# A helical minibinder for an Actinoplanes 2Fe-2S cluster binding protein

The starting design was a 67-residue minibinder that laid its first two helices against a 2Fe-2S cluster binding protein from Actinoplanes. The target sequence may represent one domain of that protein.

Target: MVIDVRVTLSVNDDRRELDLEPRQSLGDALTSVYGATGVDLRCTDGTCGACTVLVDGEVTQSCLLLAVQCDGAHVRTVEGPAVDRPGGDRS

Starting design: HEFIKEMIKIQKKIRKIVKSPKQKEKVKKIFLKYIDKVIENENMTRKEFNKIISELMKEVKEVIKNN

Modelled complex:
């Protein structure tokens, strides 16, 4: 019995309308739908800190929220330090 | 599945008042439990849904109160 719910999320200013499963965590939606690469989102119980995002400006563990309850929210992922360096390096 | 959409609107409001990680974890478990109950009852009446919401709100209020 799978039900999708229409949800609007803005992730890093990328606003989309999505059909999400109502039991899906915000962290799961960020990785599976948006392909978020700046944060390790494999945390499932909020103890590791790797799933930390900003939801409407508040520091939150994305694994502790359901994606559907964040409908209409602005989510900002924290870029990891392993991302490409600016400042004179080649691409 | 109108009842699921109504339940989600309630969850959105609760998200804005629950702040601590411990409260969020407990509230997430409560939401999952009641989502399952609504999904399992394909013939849910308005009265049954209102009871579900009442029970959900009672459990959420206890989480907030006991922080």
């Amino acid at each position: 019995m799978v039900i999708d719910v229409r949800v609007t999320l803005s992730v890093n200013d990328d606003r989309r309308e999505l059909d999400l499963e109502p039991r899906q965590s915000l962290g799961d939606a960020l990785t599976s739908v948006y392909g978020a690469t700046g944060v390790d989102l494999r945390c499932t119980d909020g103890t590791c800190g790797a799933c930390t995002v900003l939801v409407d400006g508040e520091v939150t563990q994305s694994c502790l929220l359901l994606a559907v309850q964040c409908d209409g929210a602005h989510v900002r992922t924290v870029e990891g330090p392993a991302v490409d360096r600016p400042g004179g390096d080649r691409s | 599945h109108e009842f699921i959409k109504e339940m989600i609107k309630i969850q959105k409001k609760i998200r804005k008042i629950v702040k601590s990680p411990k409260q969020k974890e407990k509230v997430k478990k409560i939401f999952l439990k009641y989502i399952d109950k609504v999904i399992e009852n394909e013939n849910m009446t308005r009265k049954e849904f209102n009871k579900i919401i009442s029970e959900l709100m009672k459990e959420v209020k206890e989480v907030i109160k006991n922080n």

However plausible, the structures and binding effects described here are computed predictions, not measurements.

On binder helix 1, I8 rested against target V5 and V68, while K12 and R15 formed salt bridges with target D71 and D56, respectively. In the following loop, K19 paired with target E58. Helix 2 ran across target L64 and L66 toward P22 and I3, with binder D36 forming a salt bridge to target R23. Every change below was made in the binder, and each trial was compared with the parent sequence, the best design up to that point.

## Trial 1: E2N and Q11M

E2N and Q11M made the design more likely to bind, by the model, and both were carried forward. On helix 1, Q11 had only grazed target L66, V68 and Q69. Methionine settled against L66 and Q69, with a backbone hydrogen bond to the latter. Its flexible, nonpolar side chain probably suited this partly hydrophobic patch better than an amide did. Position 2, near the N-terminus, stayed off the interface, although the changes were not tested separately.

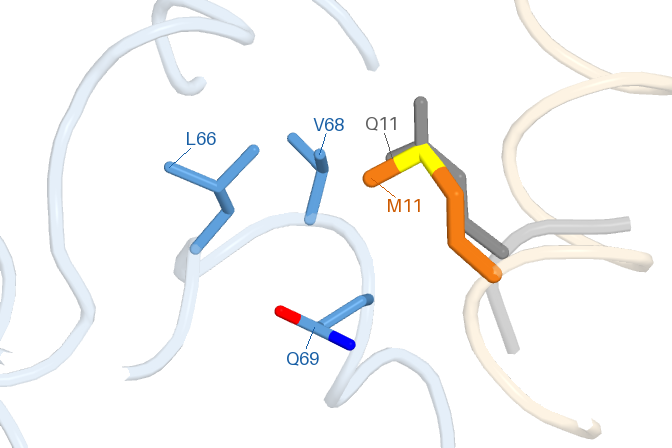
Q11M with target L66, V68 and Q69, showing the old side chain in gray, the new one in orange and target residues in blue. These views use one predicted model apiece and draw its polar contacts as dashes; some don't hold up in repeat predictions, and the text doesn't count them.

## Trial 2: M7L and K24R

With M7L and K24R, the predicted likelihood of binding rose, and the pair joined the parent sequence. Neither residue at position 7 in helix 1 held a lasting contact. On helix 2, K24 had lain against target L64, whereas arginine lay against L65. Binder R15 also picked up target C70, and binder K12 lost a hydrogen bond to the backbone of target D71. These small exchanges did not clearly explain the gain.

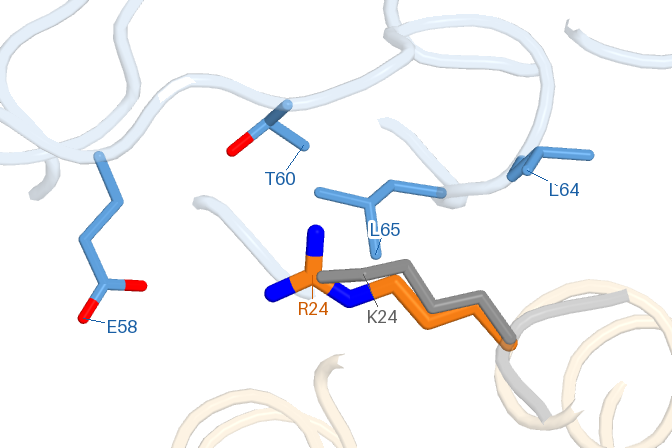
K24R beside target E58, T60, L64 and L65.

## Trial 3: L32K, D36E and I39T

L32K, D36E and I39T, all on helix 2, left the design less likely to bind in the model and were dropped. Lysine kept position 32's contact with target L66 but lost R23, and the longer glutamate did not reproduce D36's salt bridge to that arginine. T39 still met target I3, and binder I35 gained a contact with target R23. Placing a positive charge near R23 while losing its acidic partner was a plausible cause.

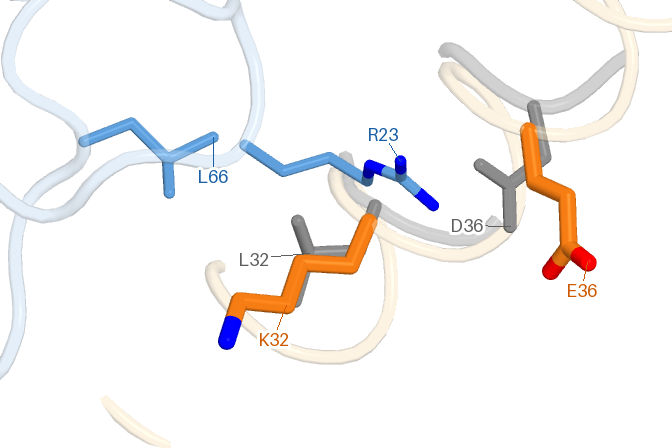
L32K and D36E with target R23 and L66.

## Trial 4: R15Y and K28Y

The model judged a variant with R15Y and K28Y less likely to bind, so the parent sequence stood. R15 had paired with target D56, lain along L65, Q69 and C70, and hydrogen-bonded to the Q69 backbone. Tyrosine touched only target T60 and L65. On helix 2, Y28 spread over more surface than lysine but gave up a hydrogen bond to the backbone of target C63. Binder M11 also lost part of its hold. Aromatic packing and a new salt bridge from binder R24 to target E58 apparently could not offset these losses.

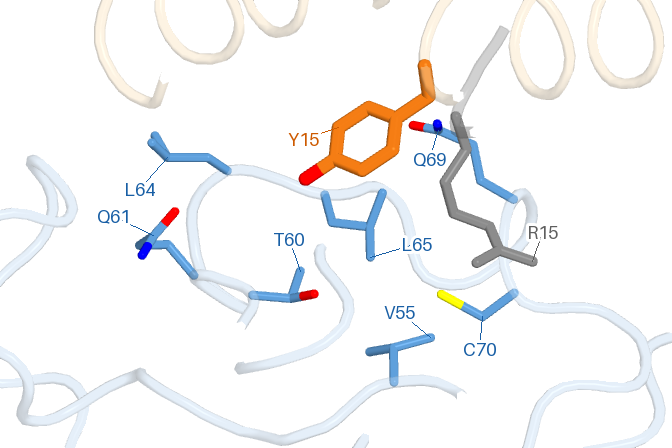
R15Y among target residues including T60, L65, Q69 and C70.

## Trial 5: R15Y and K19L

Pairing R15Y with K19L lowered the modelled likelihood of binding, and neither was kept. Tyrosine leaned on target V55 and L65 without arginine's polar links, while leucine in the loop lost touch with target E58. Binder M11 lost its hydrogen bond to target Q69 as well. Leaving both D56 and E58 on the target without their salt bridges probably accounted for the decline.

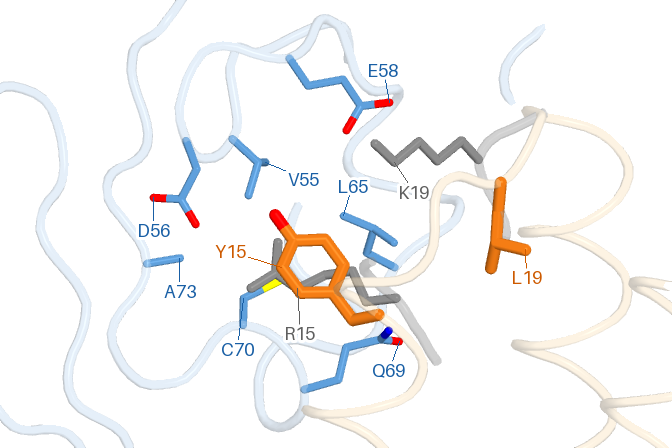
R15Y and K19L near target V55, D56, E58 and L65.

## Trial 6: F31L and K61M

After F31L and K61M, the design was about as likely to bind as before, by the model, and the parent sequence was retained. On helix 2, leucine reached target L66 and Q69 just as phenylalanine had, suggesting that an aromatic ring was unnecessary there. Position 61, on helix 3, did not engage the target in either form.

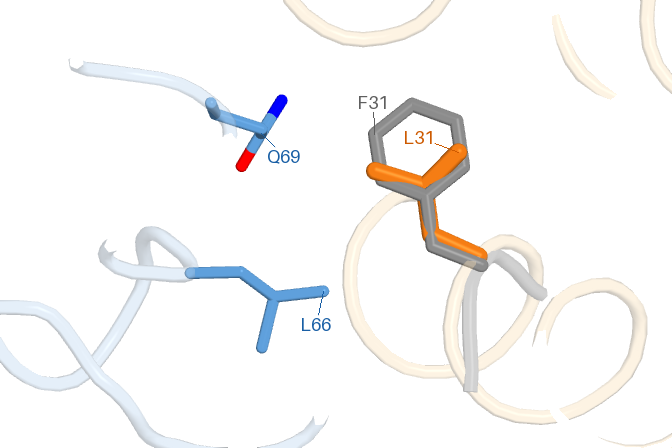
F31L against target L66 and Q69.

## Trial 7: K19L, E25D and I35A

Binding became less likely in the model with K19L, E25D and I35A, which were discarded. L19 again forfeited the salt bridge to target E58. On helix 2, aspartate preserved position 25's contact with target L64, but the small alanine no longer reached target P22 as I35 had. Either loss could have mattered, and extra contacts from binder R15 and R24 did not rescue the variant.

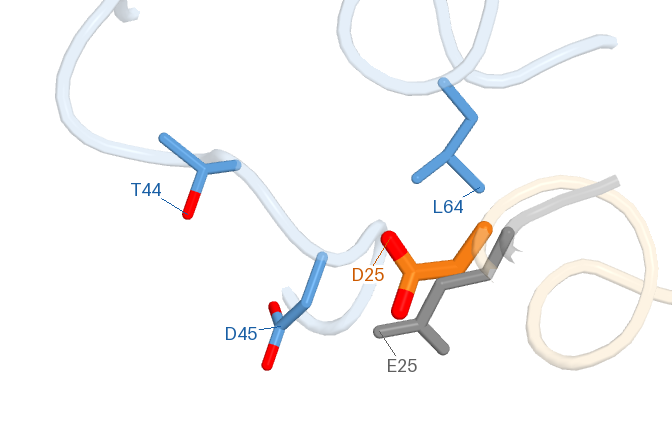
E25D beside target T44, D45 and L64.

## Trial 8: K12H, R15F and E42R

K12H, R15F and E42R gave a design predicted to be less likely to bind, and it was set aside. H12 merely brushed target Q69, losing lysine's salt bridge to D71. F15 still lay against target L65 and Q69, but its ring could neither pair with D56 nor donate a hydrogen bond. Binder F31 also slipped off target L66 and Q69. In the loop after helix 2, R42 met target M1 more fully than glutamate had, which seemed poor compensation for the charges removed from helix 1.

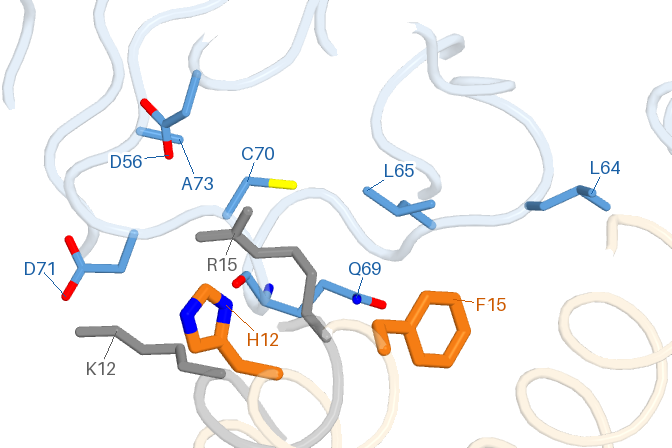
R15F and K12H with target D56, L65, Q69 and D71.

## Trial 9: I4P and D36T

By the model, I4P and D36T reduced the likelihood of binding, and neither went forward. I4 had rested on target V5. Proline lost that contact and, lacking a backbone amide hydrogen, may have altered the start of helix 1. The neutral T36 only skimmed target R23, where aspartate had formed a salt bridge. As in trial 3, the loss of this bridge came alongside other damage, so its own cost remained uncertain.

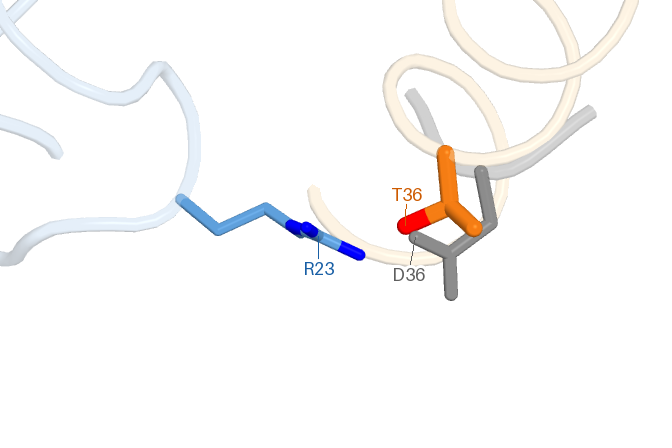
D36T next to target R23.

## Trial 10: I8T, E25R and D36V

The combination of I8T, E25R and D36V was far less likely to bind, according to the model, and was rejected. The variant could not be placed reliably on the target, so its new contacts were unknown. In the parent sequence, I8 had covered target V5 and V68, E25 had touched target L64, and D36 had paired with target R23. Putting a smaller, polar residue on the valine patch while removing a salt bridge may have undermined both helices at once.

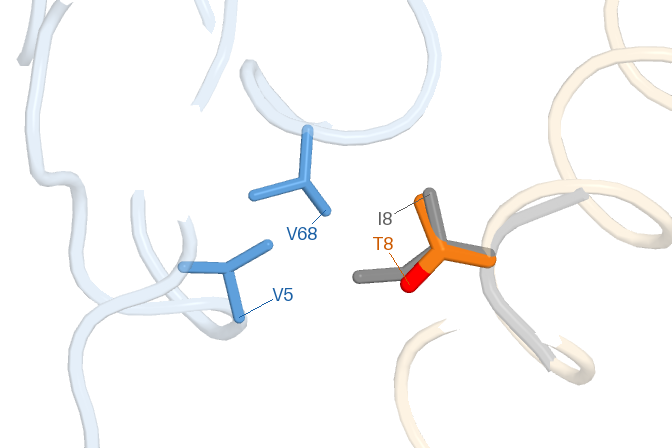
I8T with target V5 and V68, the variant overlaid on the pose of the parent sequence.

## Trial 11: M11K and F31L

Introducing M11K and F31L made binding far less likely in the model, leaving the parent sequence in place. L31 kept phenylalanine's contacts with target L66 and Q69. K11 touched target V68 and Q69 but lost methionine's L66 contact and the backbone hydrogen bond. Because F31L had been tolerated in trial 6, M11K was the likelier cause, perhaps because a charged amine is costly to bury beside hydrophobic residues.

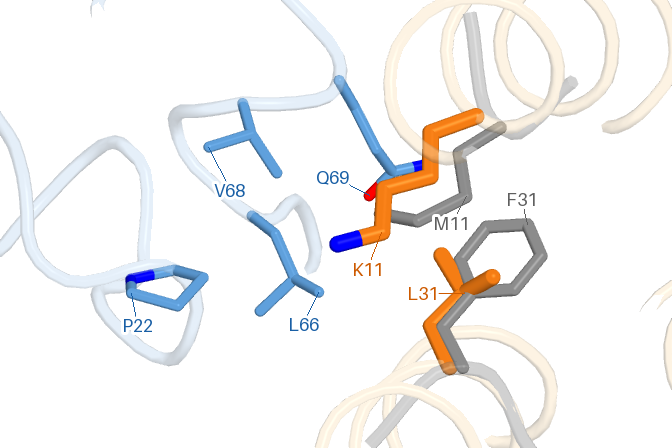
M11K and F31L with target P22, L66, V68 and Q69.

## Trial 12: R15E, E25P and E42N

A variant carrying R15E, E25P and E42N was computed to be less likely to bind and was not adopted. E15 stayed against target L65 and Q69 but lost arginine's salt bridge and hydrogen bond, and its negative charge may have been repelled by target D56. Binder M11 came away from target L66 and Q69. P25 still touched target L64, though proline could have strained helix 2, and N42 made fuller contact with target M1.

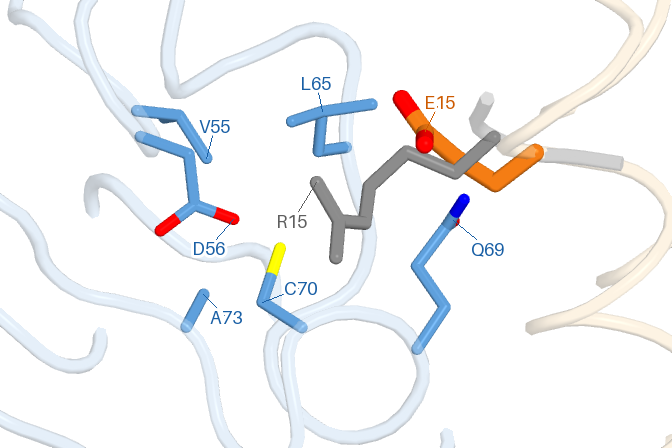
R15E near target D56, L65, Q69 and C70.

## Trial 13: I10V, I14V and F31L

I10V, I14V and F31L left the predicted likelihood of binding essentially unchanged and were not taken up. Positions 10 and 14 on helix 1 had no persistent target contact before or after being shortened. L31 once more met target L66 and Q69, supporting the idea that leucine could stand in for phenylalanine.

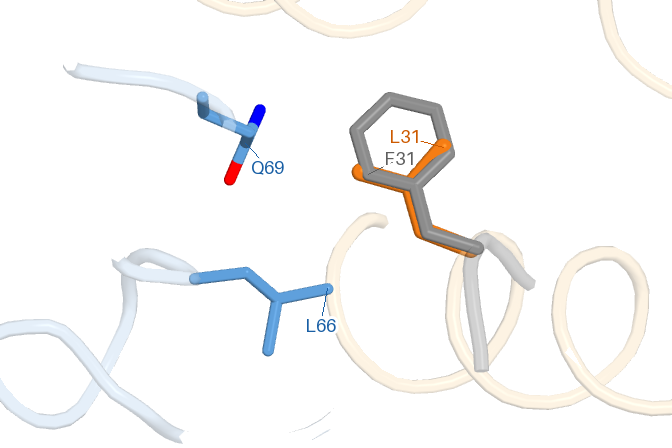
F31L alongside target L66 and Q69.

## Trial 14: H1S, K5Y and F31L

The model found the design more likely to bind with H1S, K5Y and F31L, and all three entered the parent sequence. K5 on helix 1 had not engaged the target, whereas tyrosine lay against target V5 and hydrogen-bonded to the backbone of R6. A ring tipped with a hydroxyl can serve both the nonpolar and polar parts of such a strand. Position 1 made no lasting contact in the parent sequence or the variant. L31 kept target L66 but not Q69, and binder R24 gained target T60. K5Y offered the most visible explanation, though it was not isolated.

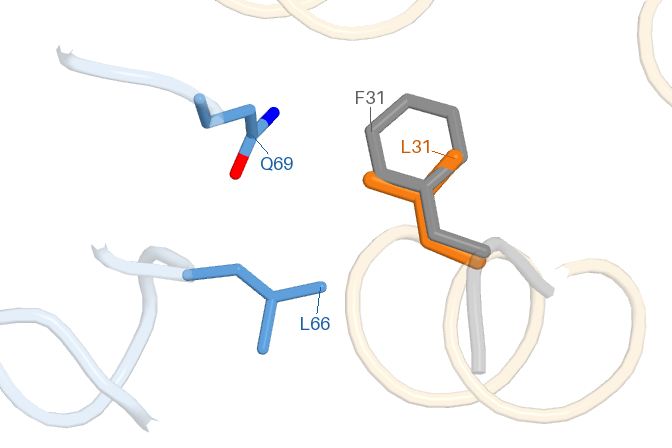
F31L with target L66 and Q69.

## Trial 15: Y5N and R24Q

With Y5N and R24Q, binding was about equally likely by the model, and the parent sequence remained. N5 kept only a glancing contact with target V5 and lost the hydrogen bond to R6. Q24 stayed on target L64 but gave up arginine's packing and hydrogen bond with T60. The contacts did not explain why these losses were tolerated, and the result cautioned against crediting trial 14 to tyrosine's contacts alone.

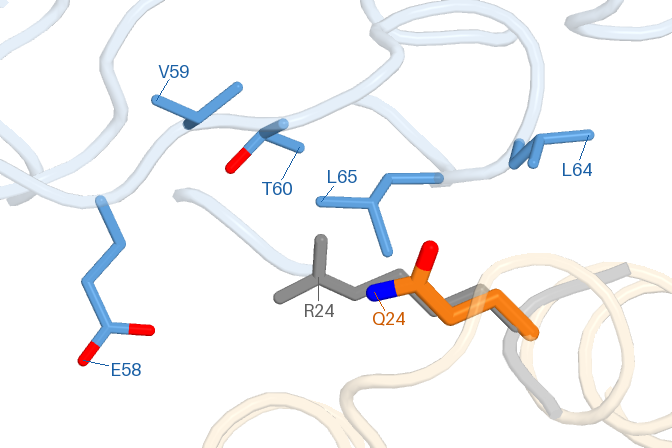
R24Q beside target E58, V59, T60, L64 and L65.

## Trial 16: I8W and R24L

I8W and R24L made the design less likely to bind, as modelled, and were left out. Tryptophan covered target V5 and V68 as isoleucine had, but nearby binder Y5 lost its hold on target V5 and R6. L24 kept target L64 and lost T60. Similar losses had been tolerated in trial 15, so crowding by the bulky tryptophan, or a poor fit for a nonpolar residue at position 24, seemed more plausible causes.

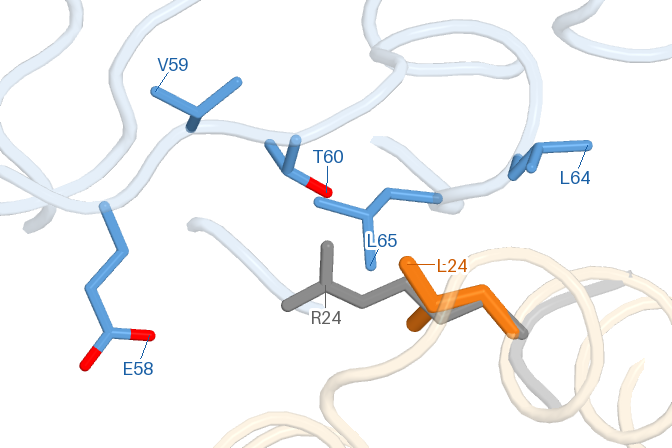
R24L beside target E58, V59, T60, L64 and L65.

## The resulting design: H1S, E2N, K5Y, M7L, Q11M, K24R and F31L

The best design came from trial 14 and included the changes kept in trials 1 and 2. By the model, it was far more likely to bind than the starting design, and its interface was predicted with confidence.

Final design: SNFIYELIKIMKKIRKIVKSPKQREKVKKILLKYIDKVIENENMTRKEFNKIISELMKEVKEVIKNN

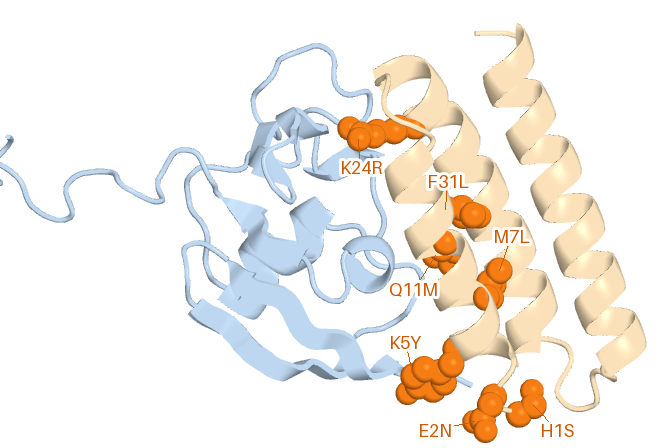
The whole final complex, with the target in pale blue, the binder in pale orange and the side chains that differ from the start as orange spheres.

## What this target wants from a binder

The predictions favored a nonpolar center over target V5, L66 and V68, with a medium-sized hydrophobic residue such as isoleucine at binder position 8, methionine at 11, and leucine or phenylalanine at 31. Binder I4, L32 and I35 extended this surface, and variants that replaced them fared worse, though always with other changes present.

Around that center, the model favored complementary charges: binder K12 for target D71, R15 for target D56, K19 for target E58 and D36 for target R23. R15 had the most repeated support, since every variant with an aromatic or acidic residue there declined and also lost the hydrogen bond between binder M11 and target Q69. There was more freedom at binder positions 5 and 24, which accepted asparagine and glutamine together, and at the noncontacting positions 10, 14 and 61.

The predictions argued against lysine at binder positions 11 and 32, small polar or very bulky residues at 8, prolines in the contacting helices, and giving up salt bridges for hydrophobic bulk. Because every trial combined changes, these preferences for individual positions remain inferences.